Our target is the UPF0235 protein Mmar10_0052, from Alphaproteobacteria: MISVSSDAIAVQVRLAPGASRDCLAGSQADAAERHYLVARVRAIPEKGKANAALIALLARQLGIPKRDIDVIRGATSRMKTVRISANGPEQDRIVAQLEAFADERTPD

Our starting binder is a nanobody: QLQLVESGGGLVQAGGSMRLSCAASRNYGFSPMGWHRQAPGKQRELVAKISPEGIEYADSVKGRFTISRDNTKNTVYLQMNSLKVEDTAVYYCAAEKKPLQLVYWGQGTQVTVSS

We number both chains sequentially, without an antibody scheme. Every structure and binding effect we discuss is a computed prediction, not a measurement.

At the site, the nanobody's CDR3 and the framework just after it pair backbone to backbone with the target's opening stretch, M1 to V4. Beside that stretch runs a target helix carrying Q91, D92, V95, E99 and A102. Each round makes a swap in the best design so far, which we call the parent sequence.

## Round 1: L102Y

We begin with L102Y. This CDR3 leucine nestles against target I2, V95 and E99. Predicted affinity after the swap stands far below that of the parent sequence, so leucine stays. The variant has no reliable pose, and the ring may be too bulky to fit between strand and helix.

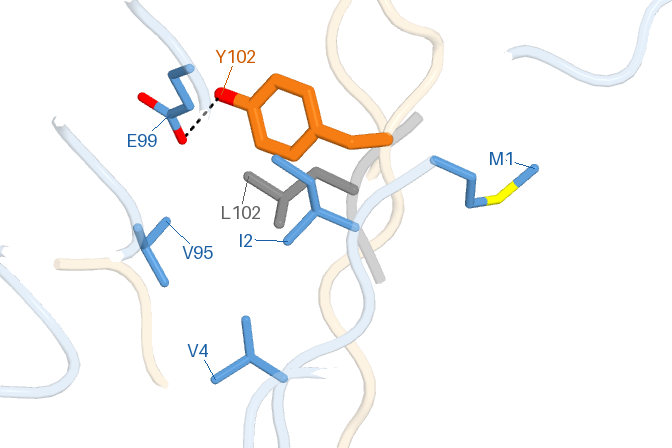
L102Y near target I2, V95 and E99, with the old side chain gray, the new one orange and target residues blue. Throughout, dashed lines are the polar contacts of just the one model drawn; a bond that most other predictions lack is treated as absent in the text.

## Round 2: L100N

L100N replaces a CDR3 leucine whose backbone hydrogen-bonds to that of target M1. Modelled engagement is greatly reduced, and the swap is dropped. No dependable complex emerges. Asparagine could make the same backbone bond, so that contact doesn't explain the loss.

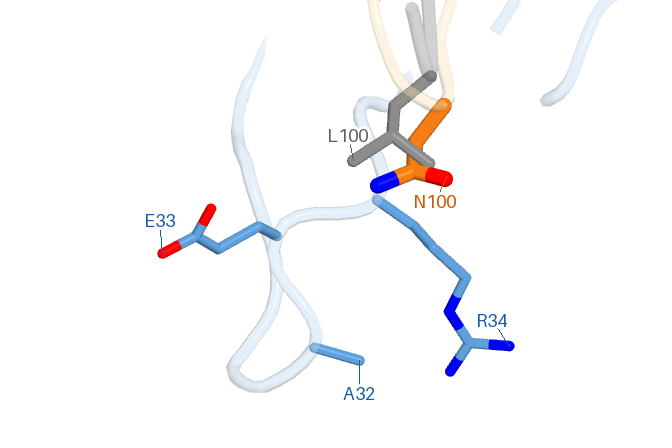
L100N laid onto the parent's pose, near target A32, E33 and R34.

## Round 3: Y104I

At the end of CDR3, Y104I replaces a tyrosine resting on target V4. It produces a predicted loss in binding, so tyrosine stays. The variant's placement is uncertain, but isoleucine plausibly covers this nonpolar spot less well than a broad ring.

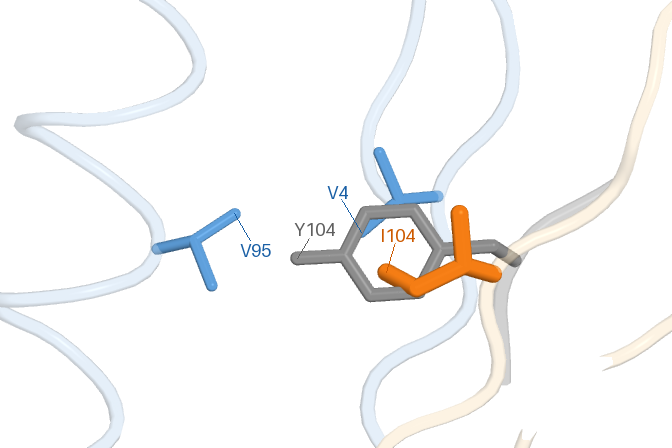
Y104I beside target V4 and V95.

## Round 4: L100Y

With L100Y we return to the leucine that pairs with the backbone of target M1. The computed association is favored over the parent's, and Y100 is carried forward. The backbone bond persists, and binder Q1 now touches target N87. A small shift in the binder's seating may be responsible.

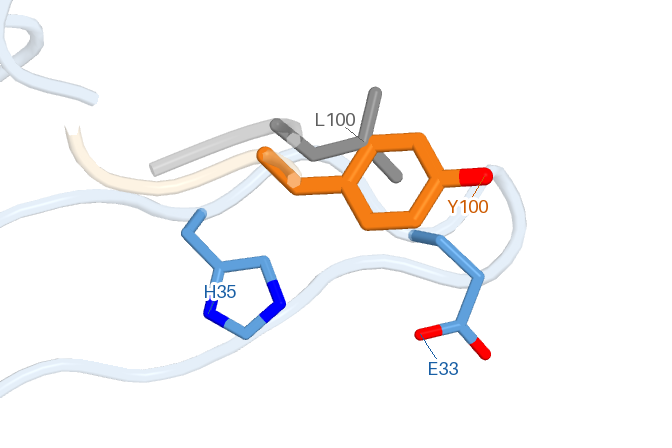
L100Y beside target E33 and H35.

## Round 5: Q101I

Q101I changes a CDR3 glutamine that pairs with the backbone of target I2 and leans on target H35. In the prediction it appears about neutral, and glutamine stays. Isoleucine keeps both contacts, suggesting that neither needs the side-chain amide. Elsewhere, binder Q1 leaves target N87, and binder R26 loses a salt bridge to target D92.

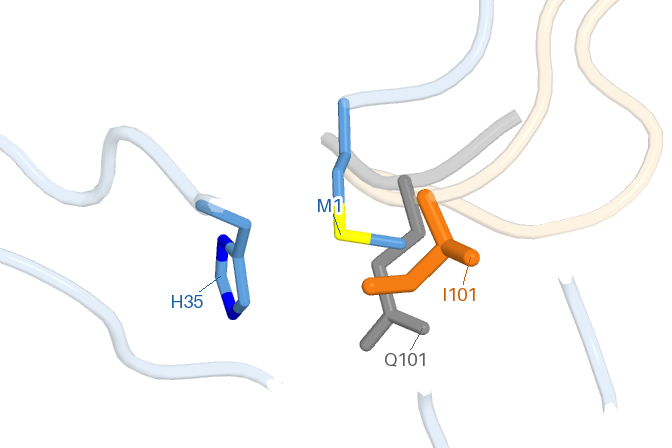
Q101I beside target M1 and H35.

## Round 6: L102Y

Now L102Y goes into the parent carrying Y100, where the leucine still meets target I2, V95 and E99. Expected affinity falls far below the parent's, and the swap is set aside. Again there is no trustworthy pose, so the nearby change seems not to have made room for a ring.

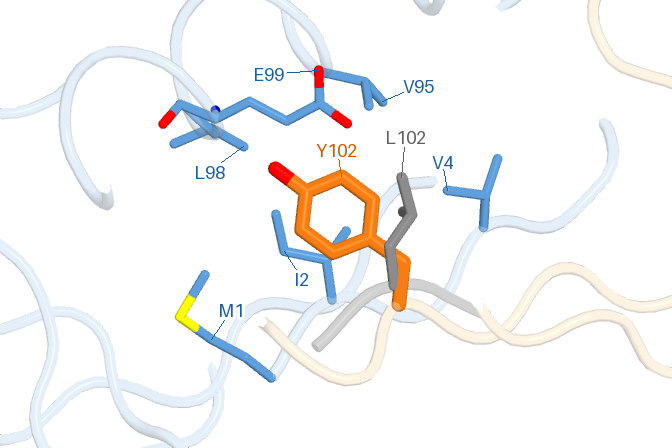
L102Y among target I2, V4, V95, L98 and E99.

## Round 7: P32S

P32S takes us to CDR1 and a proline with no lasting target contact. Predicted engagement improves, and S32 joins the parent sequence. Serine makes no steady contact either, so the interface offers no direct explanation. Perhaps removing proline's ring, which restricts the backbone and leaves it without an amide hydrogen, lets this region settle better.

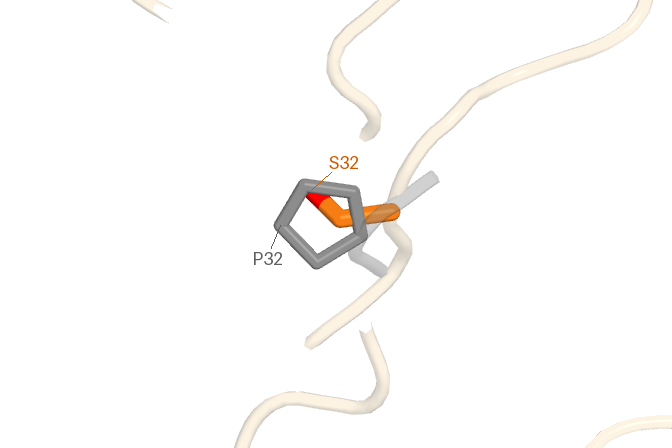
P32S, with no target residue close enough to be drawn.

## Round 8: L102Y

With S32 and Y100 in the binder, L102Y again replaces the leucine lying against target I2, V95 and E99. It produces a large loss in computed binding, and leucine remains. The binder cannot be placed with confidence. The same result in three backgrounds points to a local problem of fit.

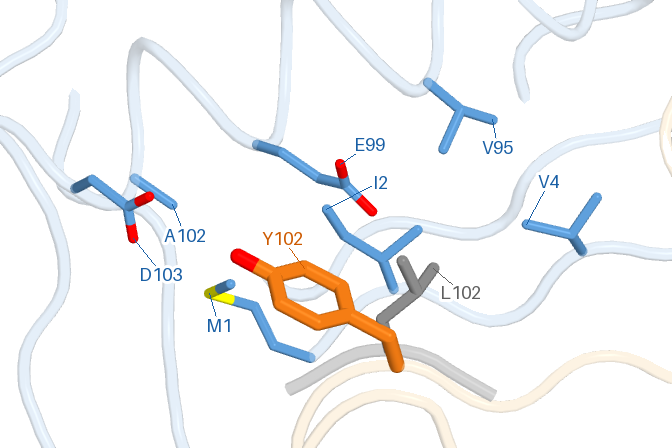
L102Y among target I2, V4, V95, E99, A102 and D103.

## Round 9: L102I

L102I trades that leucine, with its contacts to target I2, V95 and E99, for its isomer. The modelled association is disfavored relative to the parent, which we keep. Isoleucine touches the same residues, but binder Y100 gives up its backbone bond to target M1 and instead lies against target M1, S27 and A102. Binder K98 loses its salt bridge to target E99, and binder Q1 its packing against target Q91. Branching closer to the backbone may nudge the loop out of position.

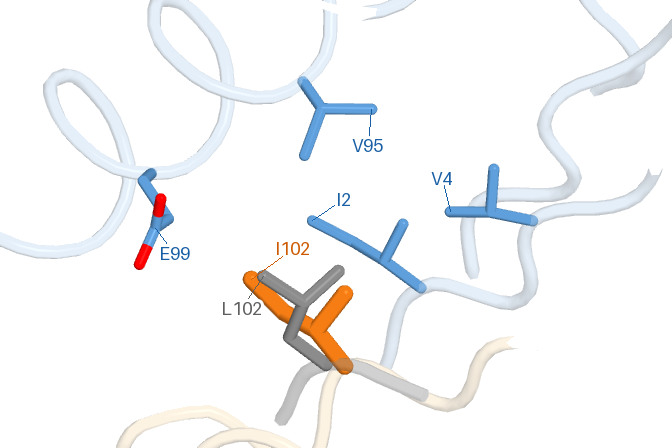
L102I among target I2, V4, V95 and E99.

## Round 10: K97Y

K97Y replaces a CDR3 lysine that forms a salt bridge with target E99. It appears to compromise predicted binding, so lysine stays. Tyrosine only grazes that glutamate, and binder Q101 comes away from target H35. The likely cost is the missing positive charge beside an acidic helix.

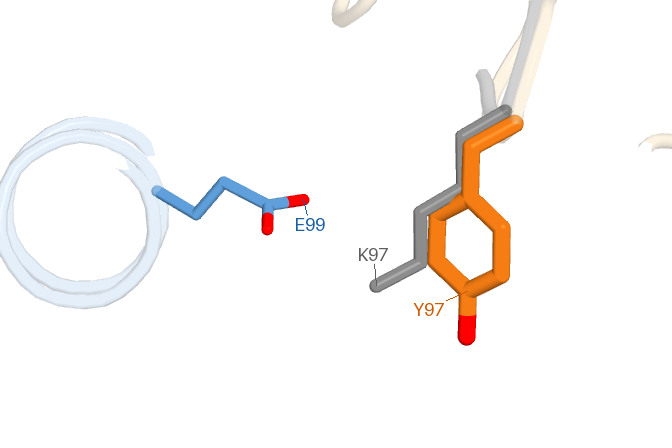
K97Y beside target E99.

## Round 11: Y100G

Next is Y100G. In the current parent, this tyrosine pairs with the backbone of target M1, hydrogen-bonds to target E33 and rests on target H35. Computed affinity stands about level with the parent's, and tyrosine is retained. Glycine keeps only the backbone bond. Either the ring's contacts add little, or extra flexibility makes up for them.

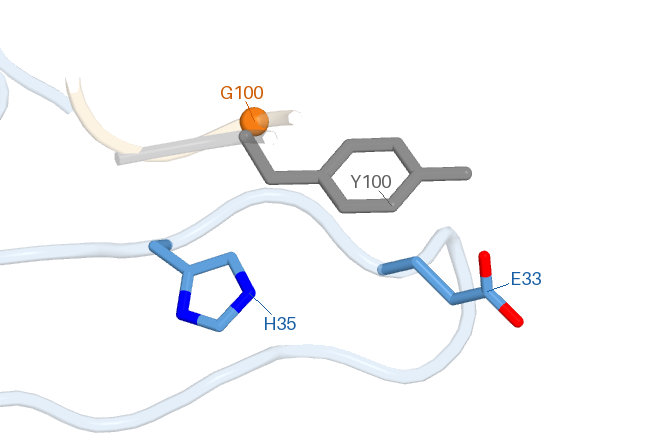
Y100G beside target E33 and H35.

## Round 12: V103L

V103L lengthens a CDR3 valine that bonds, backbone to backbone, with target I2 and V4 and touches target S3. Predicted engagement is comparable to the parent's, so valine stays. The backbone bonds survive, though the contact with target S3 goes. Binder Y28 gains a hydrogen bond to target E99, while binder Q1 stops packing against target Q91. The main chain probably does most of the work here.

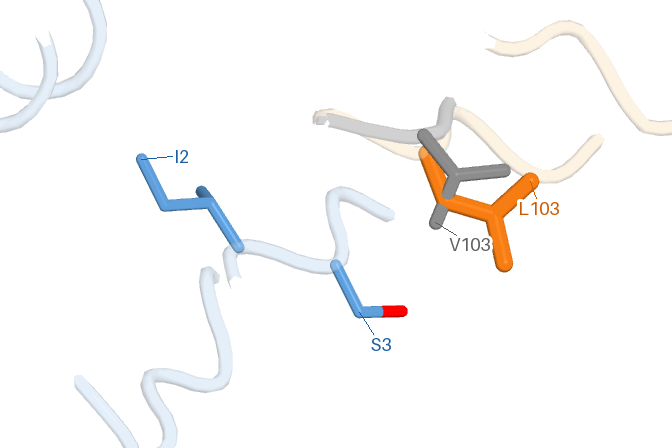
V103L beside target I2 and S3.

## Round 13: Y104N

Y104N puts a small polar residue where the tyrosine meets target V4. It produces a large predicted loss in binding and is not kept. We get no credible pose. Asparagine fares worse than isoleucine does in round 3, which suggests a need for nonpolar surface here.

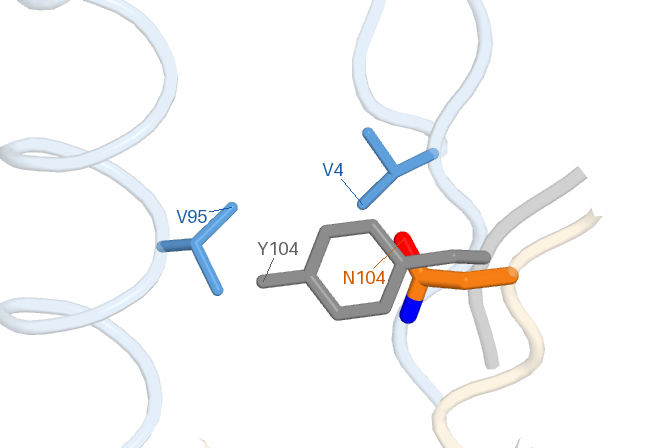
Y104N beside target V4 and V95.

## Round 14: L102Q

L102Q brings an amide to the position where leucine contacts target I2, V95 and E99. The computed association is strongly disfavored, and the parent stands. The pose is unresolved. Glutamine is near leucine in size, so the likely penalty is burying a polar group against nonpolar side chains.

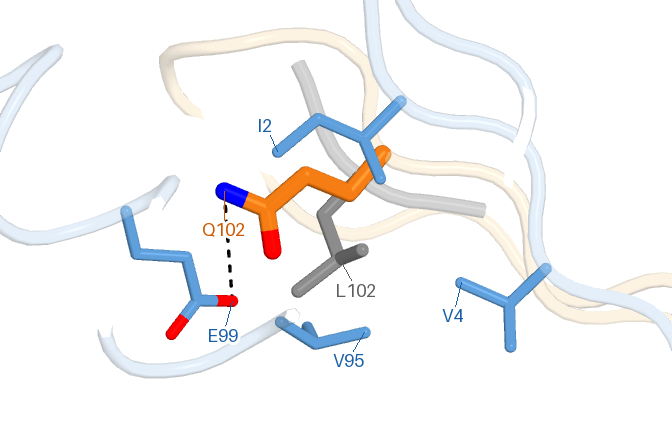
L102Q among target I2, V4, V95 and E99.

## Round 15: R26N

Back in CDR1, R26N replaces an arginine salt-bridged to target D92. The swap appears roughly neutral in the prediction, and arginine remains. Asparagine finds no stable partner on the target. The bridge may be exposed to water, where pairing charges often gains little.

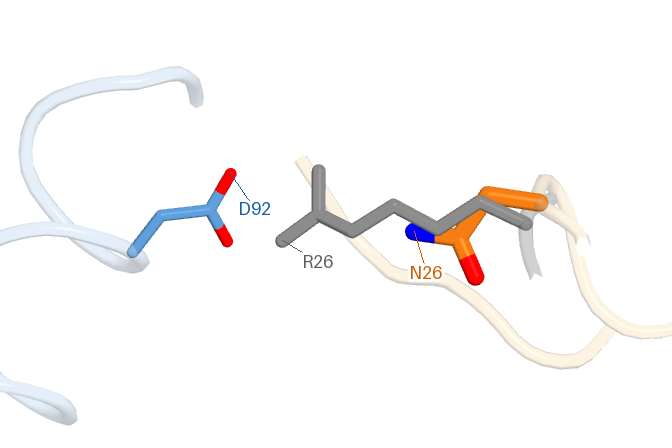
R26N beside target D92.

## Round 16: Y104I

We revisit Y104I in the current parent, whose tyrosine still lies on target V4. Predicted affinity stands below the parent's, so tyrosine stays. This time we see isoleucine reaching target V4, but binder Q1 loses its packing against target N87 and Q91, and binder K98 its bridge to target E99. The ring may help seat the rest of the interface.

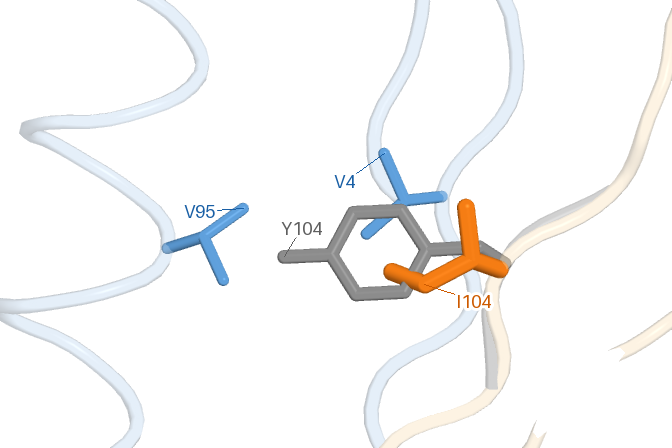
Y104I with target V4 and V95.

## Round 17: Y100I

Y100I replaces the tyrosine that bonds to target E33, touches target H35 and pairs with the backbone of target M1. Modelled engagement improves, and I100 is carried forward. In place of those contacts, isoleucine sits against E99 and A102 on the target helix. Binder Q101 gains hydrogen bonds to the backbone of target E33 and H35, and binder Y28 bonds to target E99. Binder K98 loses its bridge to that glutamate, and binder V103 leaves target S3. The gain plausibly comes from the loop settling differently, with a nonpolar side chain against the helix.

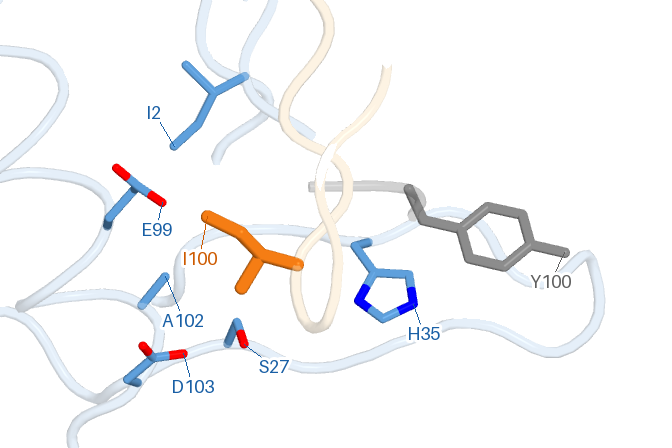
Y100I, with the old binder laid onto the new pose, near target I2, S27, H35, E99, A102 and D103.

## What the target wants

The best design overall carries P32S/L100I relative to the start, and is predicted to bind far better, in a confidently modelled pose: QLQLVESGGGLVQAGGSMRLSCAASRNYGFSSMGWHRQAPGKQRELVAKISPEGIEYADSVKGRFTISRDNTKNTVYLQMNSLKVEDTAVYYCAAEKKPIQLVYWGQGTQVTVSS

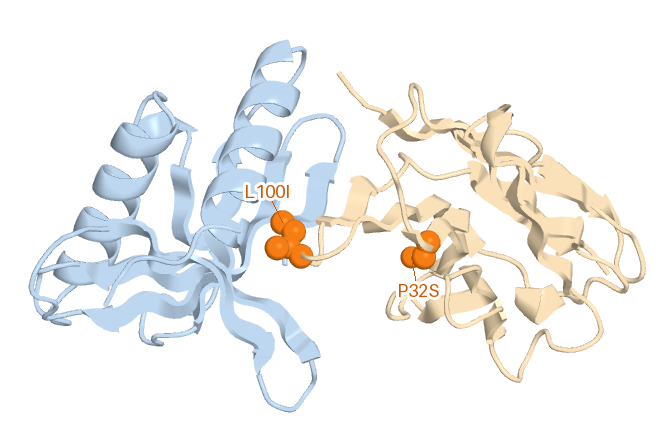
The whole final complex, target pale blue and binder pale orange, with the side chains changed by P32S/L100I as orange spheres.

The predictions favor a binder that pairs with target I2 and V4 through the backbone of its residues 101, 103 and 105. Side chains have some freedom there, since isoleucine at 101 and leucine at 103 are about neutral.

The demanding binder positions lie in between. Position 102 favors leucine against target I2, V95 and E99: isoleucine costs predicted affinity, and tyrosine or glutamine costs far more. Position 104 favors tyrosine over target V4, with isoleucine and especially asparagine to be avoided.

At binder position 100, isoleucine does best and asparagine worst, although glycine's match with tyrosine warns us against a simple rule of size. The models prefer lysine to tyrosine at binder 97, facing target E99, while the salt bridge from binder R26 seems dispensable. Away from the contacts, they favor serine over proline at binder 32.